User: How does this 64-residue minibinder sit on its target, a DUF433 domain-containing protein?

Target: MKTISYKNEIGFGIYTIPDISRLLKVDRRKVTRYISEYWDEKIGRKLFSDTYSWSVNQRNKAVNFYVLIELFTFFKLQEIGVRAKTILKARGSISKELGFDYPFASSQLLTDGKKIWYQFEDDIVNADGTSQTNFVQIIESFASKVDFLDNSLAQRLWPFGKDRNIVVDPHHQFGQPVIKGTNINAEVIFSMFKSGEPTSSLAILYDLTEAEINDAINFYRSAA

Starting binder: MKELLEEVKKIVGDVDEEGQKELEKFIEKNPEKIKDFLKNPEKKDEFYKLVIEFVIDLREKLAQ

Predicted structure:
């Protein structure tokens, strides 16, 4: 019997299908299918008699930050040739080993390239040569884009990397992208830019650099 | 009202000034549902759907 559950908790951000598609640069149909088929059905209902998503209306689902990060990990593993069946099987065993309900959002996995290699090397080696050469880049992507505390689940996502100005933190603005070091909603900056505000005026208005303004604009300009 | 707001903010996290004003309106429209959830956290599904709908509506408003 669970006494405390972190699954489906709203205090860890709210991410709709369009949010996830934009953040991870994955087609909305694929995001929807993976949430419904894998997280909600094959993992949630089958193993825990529960789901990982909320259905908000007939066409919208939302998930928390940890599911967002697990989707990130899943898609990155697929980019290097790991099959979905292999990833799903490994998720169960890693969850048991680490004691986390969200093993693919854990520091023990995402900061340990050796563990990732040993877990998935058969699929990576058997994929085409492009998949093998991309392994280092995938490991660096985890390191450059995800923050952890010691032995923790993911704390923040940096869609452009930690050296840029957009951060996703589930404790701010319902988990929506903000400017690093502020509570300023990046989507609002983009909306004002679309309405005709020059970037120099936005920089003055928000007391930000033009680089910070441009990062917000560039994040939303590239629709998924 | 301030007590309910503080409890809801523990659940939804920090927001900016515009989000604060909208959160206060959400609380004013739904005070009994929020109180019921705080007393009965096992009834979370109904409350979470209400909060998620609020957040989605707010985001659509802000994106215009």
């Amino acid at each position: 019997m669970k006494t405390i559950s972190y699954k489906n908790e709203i205090g860890f951000g709210i991410y709709t299908i369009p949010d996830i598609s934009r953040l991870l640069k994955v087609d909305r149909r694929k995001v929807t299918r993976y949430i419904s088929e894998y997280w909600d059905e094959k993992i949630g209902r089958k193993l825990f008699s529960d789901t990982y998503s909320w259905s908000v209306n007939q066409r919208n689902k939302a998930v928390n930050f940890y599911v967002l990060i697990e989707l990130f990990t899943f898609f990155k593993l697929q980019e290097i040739g790991v099959r979905a069946k292999t990833i799903l099987k490994a998720r169960g065993s890693i969850s048991k080993e680490l004691g986390f309900d969200y093993p693919f959002a854990s520091s023990q996995l995402l900061t340990d390239g050796k563990k990732i290699w040993y877990q998935f090397e058969d699929d990576i080696v058997n994929a085409d040569g492009t998949s093998q050469t991309n392994f280092v880049q995938i490991i660096e992507s985890f390191a450059s884009k995800v923050d952890f505390l010691d032995n923790s689940l993911a704390q923040r996502l940096w869609p452009f990397g930690k050296d840029r100005n957009i951060v996703v933190d589930p404790h701010h603005q319902f988990g929506q992208p903000v400017i690093k070091g502020t509570n300023i909603n990046a989507e609002v900056i983009f909306s004002m830019f679309k309405s005709g505000e020059p970037t120099s005026s936005l920089a003055i208005l928000y007391d930000l650099t033009e680089a910070e303004i441009n990062d917000a604009i560039n994040f939303y300009r590239s629709a998924a | 009202m301030k007590e309910l707001l503080e409890e809801v903010k523990k659940i939804v996290g920090d927001v900016d000034e515009e989000g604060q004003k909208e959160l206060e309106k959400f609380i004013e429209k739904n005070p009994e549902k929020i109180k019921d959830f705080l007393k009965n956290p096992e009834k979370k599904d109904e409350f979470y759907k209400l909060v998620i709908e609020f957040v989605i509506d707010l985001r659509e408003k802000l994106a215009q």

Advisor: Nothing here is measured; all structures and binding effects are predictions. The binder's fourth helix lays Tyr48, Ile52 and Val55 across the target's hydrophobic Ile10, Ile14, Trp54 and Phe174. A binder loop at Asp14 forms backbone hydrogen bonds with target His171 and Gln173.

User: Each candidate modifies the incumbent, the best binder so far. Is valine 55 to isoleucine with arginine 59 to isoleucine likely to gain or lose affinity?

Advisor: Likely neither. Ile55 keeps the same partners, while position 59 trades a salt bridge to target Asp19 and a hydrogen bond to Gln176 for packing against Ile14, which may compensate.

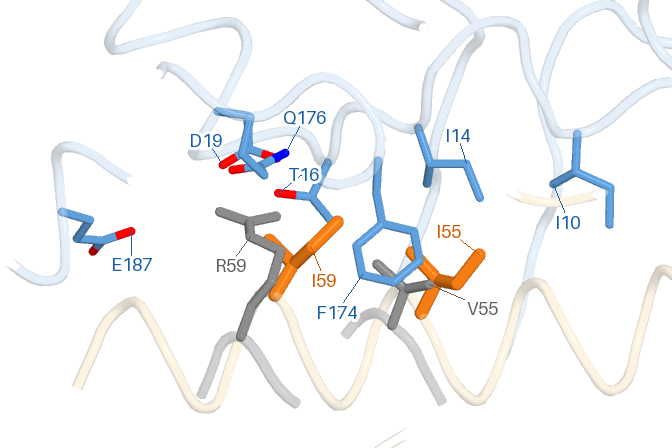
Valine 55 to isoleucine and arginine 59 to isoleucine near target Ile14 and Asp19, with old side chains gray, new ones orange and target residues blue. Throughout, dashed lines are the polar contacts of just the one model drawn; the description keeps to bonds found in a majority of the models.

User: Do aspartate 14 to glutamate, valine 55 to leucine and alanine 63 to glutamine make it bind better?

Advisor: No, predicted binding is worse. Glu14 and Leu55 retain their contacts, but Gln63 only grazes target Glu187, and binder Val51 leaves target Ile10.

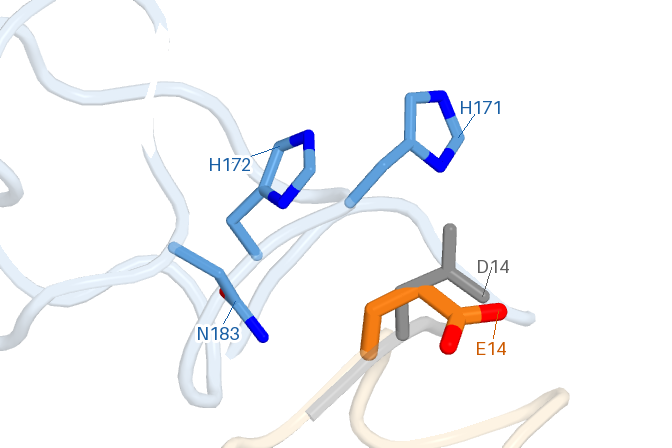
Aspartate 14 to glutamate near target His171 and His172.

User: Do aspartate 16 to glutamine, glutamate 53 to methionine and leucine 62 to valine strengthen binding?

Advisor: No, modelled binding is far weaker. The original residues touch target Gln173, Val56 and Val188, respectively; this candidate cannot be placed reliably, so its contacts are unknown.

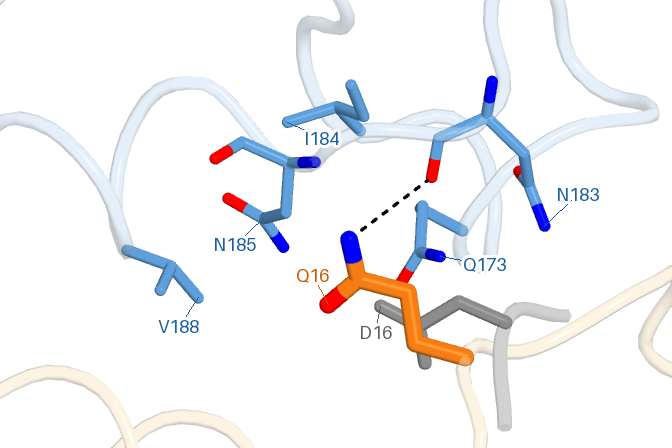
Aspartate 16 to glutamine near target Gln173.

User: What is your estimate for lysine 49 to arginine with glutamine 64 to lysine?

Advisor: Binding is preserved, by this estimate. Arg49 gains a hydrogen bond to target Ser55's backbone while position 64 loses one to target Ser191, plausibly an even exchange.

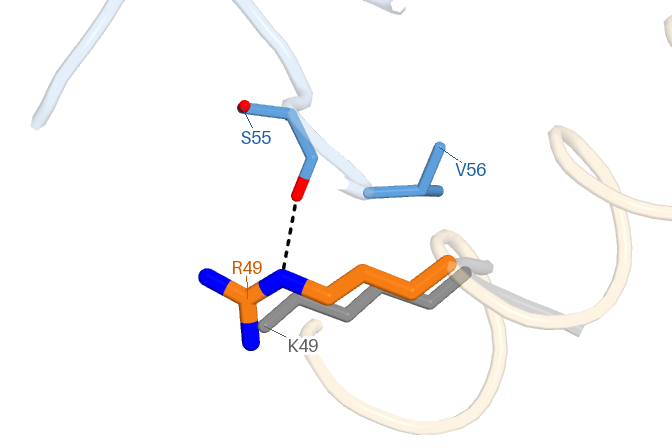
Lysine 49 to arginine near target Ser55.

User: Are glycine 19 to isoleucine and glutamate 60 to valine tolerated?

Advisor: Yes, predicted affinity even improves, making this the incumbent. Unlike glycine, Ile19 brushes target Phe174 and its neighbours, while position 60 still lacks a steady partner. Such light contacts explain little; replacing glycine may stabilize the second helix.

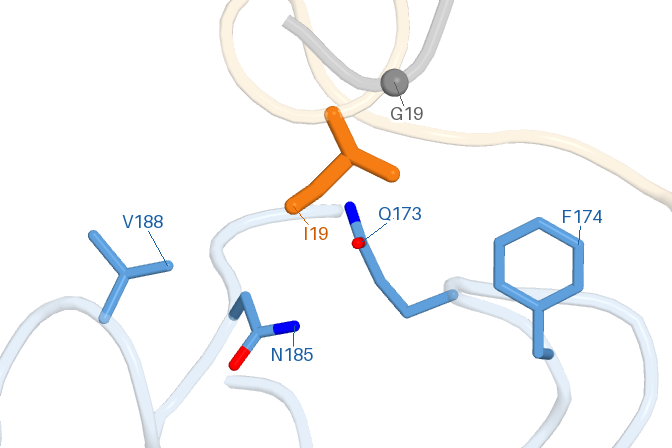
Glycine 19 to isoleucine near target Phe174 and Val188.

User: Assess aspartate 14 to leucine, tyrosine 48 to valine and glutamate 53 to lysine.

Advisor: They are likely to lose affinity. Leu14 loses the backbone bonds to target His171 and Gln173, and the smaller Val48 gives up target Glu9 while meeting Trp54. A loosened loop may be the cost.

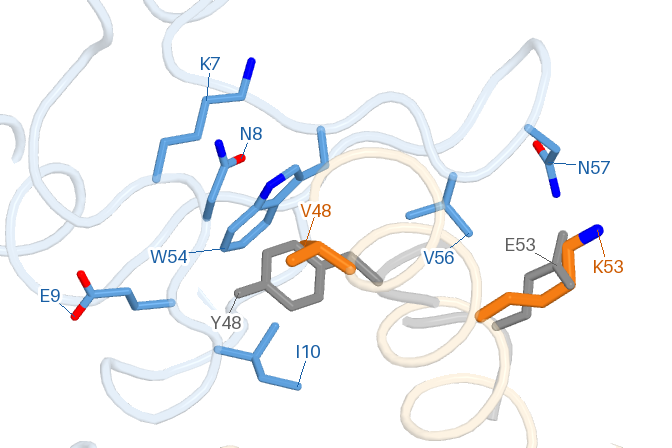
Tyrosine 48 to valine and glutamate 53 to lysine near target Ile10 and Val56.

User: Is binding better with aspartate 14 to proline, aspartate 16 to alanine and valine 55 to serine?

Advisor: No, it is predicted to worsen. Proline, lacking an amide hydrogen, loses the backbone bond to target His171. Small, polar Ser55 gives up valine's packing against target Ile14 and Phe174.

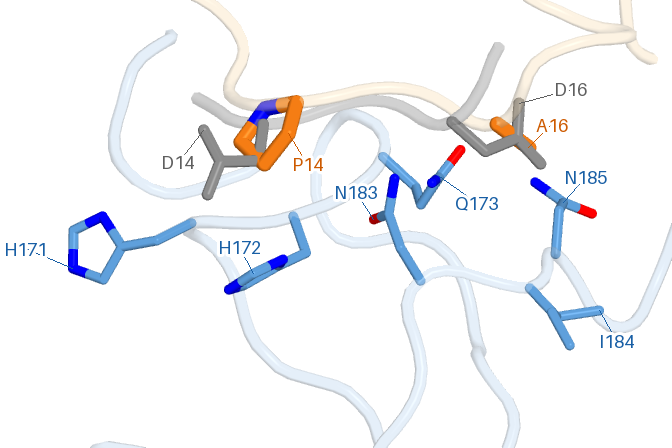
Aspartate 14 to proline and aspartate 16 to alanine near target His171 and Gln173.

User: Do aspartate 14 to glutamate, aspartate 36 to tyrosine and leucine 58 to tyrosine strengthen binding?

Advisor: No, computed binding stays about the same. Glu14 keeps the backbone pairing and Tyr58 reaches target Phe174, but the binder shifts and its Ile52 leaves target Ile10. Tyr36 makes no lasting contact.

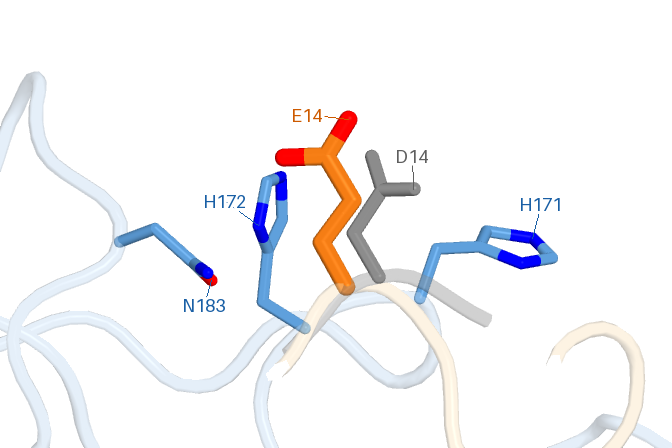
Aspartate 14 to glutamate near target His172 and Asn183.

User: What do you expect from valine 8 to methionine, arginine 59 to isoleucine and leucine 62 to arginine?

Advisor: Stronger predicted binding, and a new incumbent. Ile59 exchanges the salt bridge for packing against target Ile14 and Thr16. Arg62 hydrogen-bonds to target Gln173 while still resting against Val188, and Met8 stays off the interface. No replacement can be credited alone.

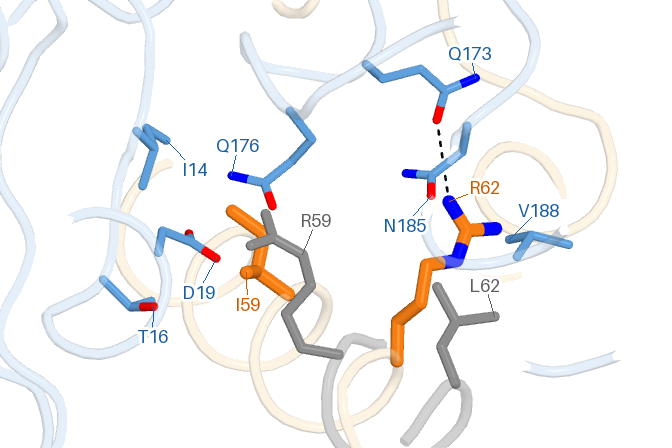
Arginine 59 to isoleucine and leucine 62 to arginine near target Ile14 and Gln173.

User: Are aspartate 14 to tyrosine, aspartate 57 to lysine and isoleucine 59 to lysine tolerated?

Advisor: No, predicted affinity falls sharply. Tyr14 pairs with the target backbone and Lys59 restores the bridge to target Asp19, but binder positions 52 and 59 both lose target Ile14. That hydrophobic coverage may matter more than charge pairing.

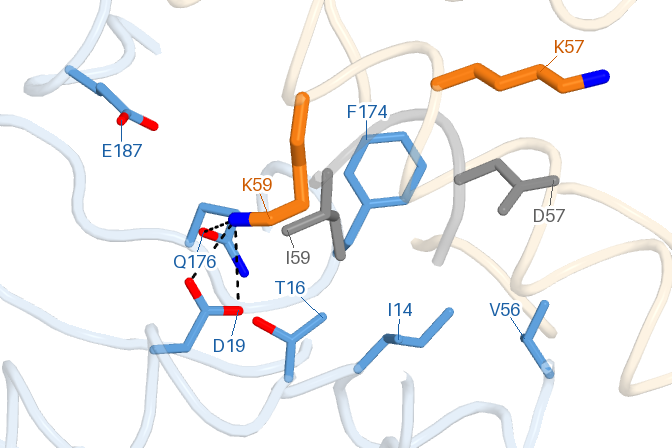
Isoleucine 59 to lysine and aspartate 57 to lysine near target Ile14 and Asp19.

User: Assess aspartate 14 to tyrosine, aspartate 16 to leucine and arginine 62 to proline.

Advisor: A large affinity loss is expected. All three positions lose their hold on target Gln173, and proline probably disrupts the fourth helix's end.

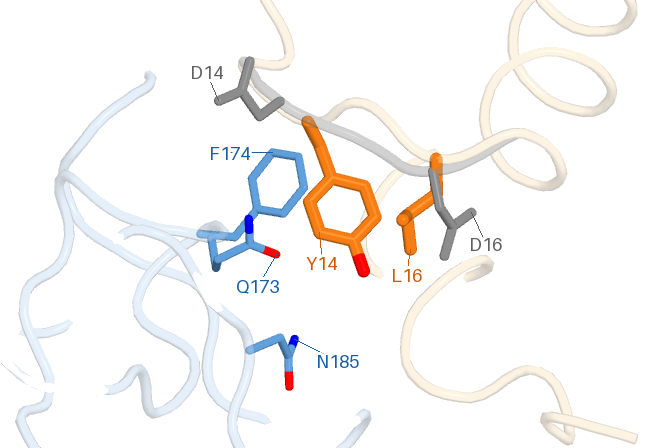
Aspartate 14 to tyrosine and aspartate 16 to leucine near target Gln173, with the old binder superimposed on the new pose.

User: Does tyrosine 48 to arginine with isoleucine 56 to tyrosine bind better?

Advisor: No, it is predicted to bind far worse, with no dependable placement. Binder Ile56 nestles among target Ile14, Trp54, Val56 and Ala62, where tyrosine may not fit. Arg48 would put charge where a ring covers target Ile10.

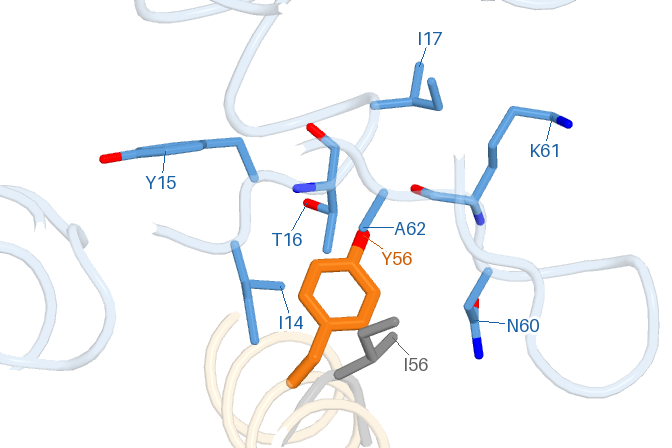
Isoleucine 56 to tyrosine near target Ile14 and Ala62, superimposed on the earlier design's pose.

User: Do isoleucine 11 to phenylalanine, aspartate 45 to serine and valine 60 to serine strengthen binding?

Advisor: No, modelled binding weakens greatly. Each keeps its partner, so their contacts do not explain it. Elsewhere, the binder loop loses a bond to target Asn183 and packing against Gln173.

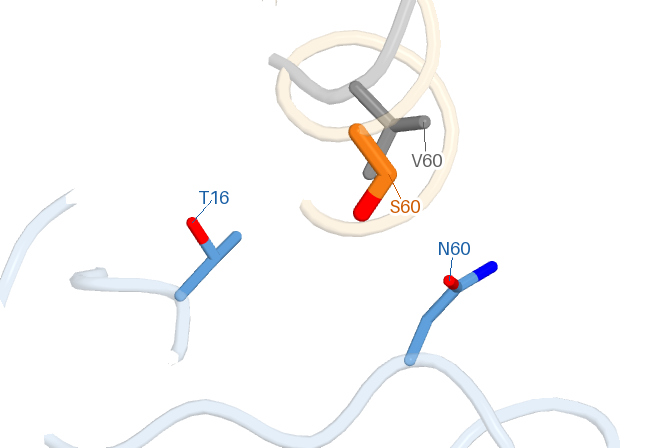
Valine 60 to serine near target Thr16 and Asn60.

User: What is your estimate for aspartate 14 to tyrosine, lysine 49 to glutamate and valine 55 to isoleucine?

Advisor: Predicted binding strengthens, and this becomes the incumbent. Tyr14 regains the backbone bond to target His171, and Glu49 grazes target Asn8. The larger Ile55 keeps its partners while binder Leu58 and Ile59 join it against target Phe174, suggesting a snugger hydrophobic cluster.

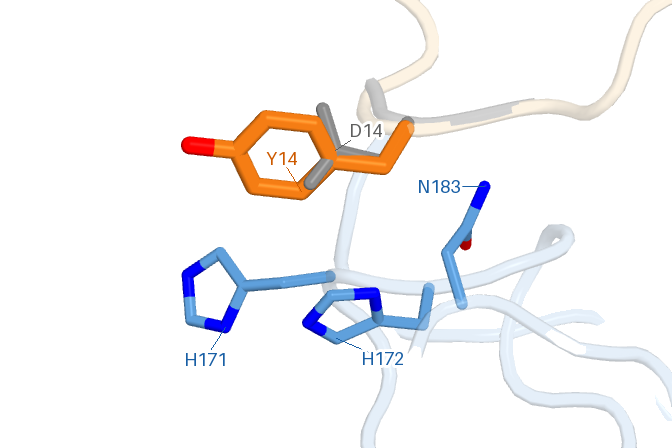
Aspartate 14 to tyrosine near target His171 and His172.

User: Are isoleucine 11 to tryptophan, valine 12 to leucine and isoleucine 59 to tyrosine tolerated?

Advisor: No, computed affinity drops steeply. Trp11 and Leu12 keep their partners, but Tyr59 leaves target Ile14 and hydrogen-bonds to Gln173. The added bulk may displace the binder loop, which loses its bond to target Asn183.

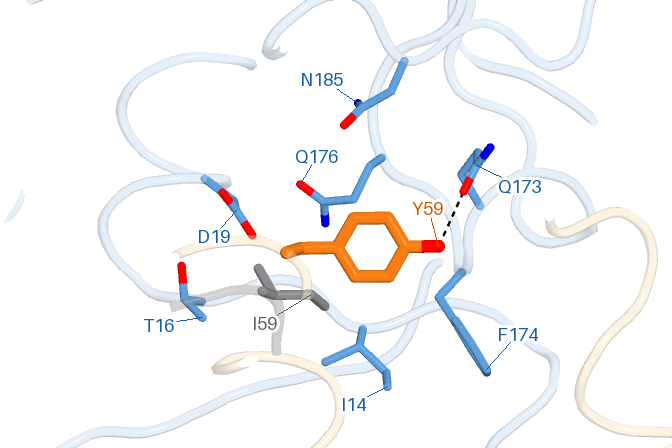
Isoleucine 59 to tyrosine near target Ile14 and Gln173.

User: Assess isoleucine 11 to methionine, isoleucine 56 to tryptophan and isoleucine 59 to arginine.

Advisor: Affinity is expected to fall heavily. Met11 still meets target Ile10, but Trp56 leaves target Ile14, Trp54 and Ala62, perhaps for lack of room. Arg59 recovers the bridge to target Asp19 while also leaving Ile14.

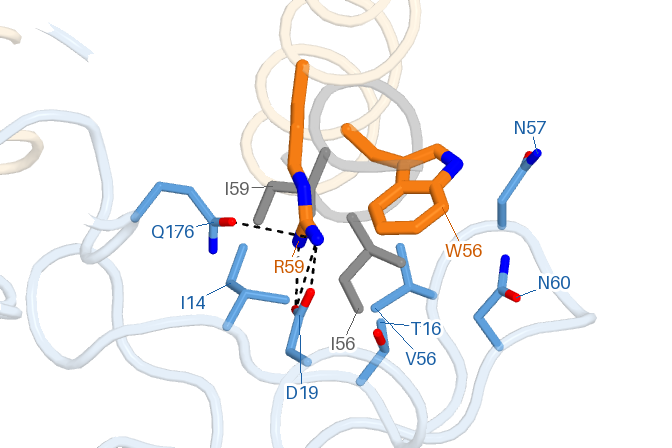
Isoleucine 56 to tryptophan and isoleucine 59 to arginine near target Ile14 and Asp19.

User: Which design is best overall?

Advisor: The incumbent carrying Met8, Tyr14, Ile19, Glu49, Ile55, Ile59, Val60 and Arg62. It is predicted to bind far better than the start, with a confidently modelled interface.

Final binder: MKELLEEMKKIVGYVDEEIQKELEKFIEKNPEKIKDFLKNPEKKDEFYELVIEFIIDLIVKRAQ

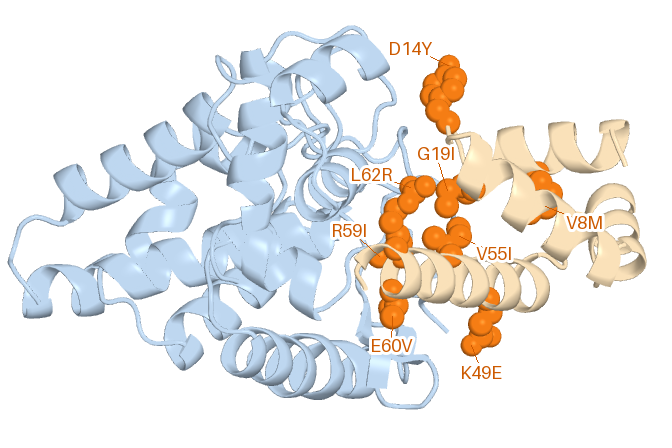
The final complex, target pale blue and binder pale orange, with changed side chains as orange spheres.

User: What does this target want from a binder?

Advisor: The predictions favor isoleucines at binder positions 52, 55, 56 and 59, covering the patch formed by target Ile14, Trp54 and Phe174, with binder Tyr48 over target Ile10. They also favor backbone pairing between binder position 14 and target His171 and Gln173, which aspartate, glutamate and tyrosine can all support. Nearby, the best design puts hydrophobic Ile19 against target Phe174 and a hydrogen-bond donor, Arg62, beside target Gln173.

They disfavor candidates with aromatics at binder positions 11, 56 or 59, a return to charge at 59, serine at 55, or proline at 14 or 62. Because the replacements come in groups, each individual preference remains an inference.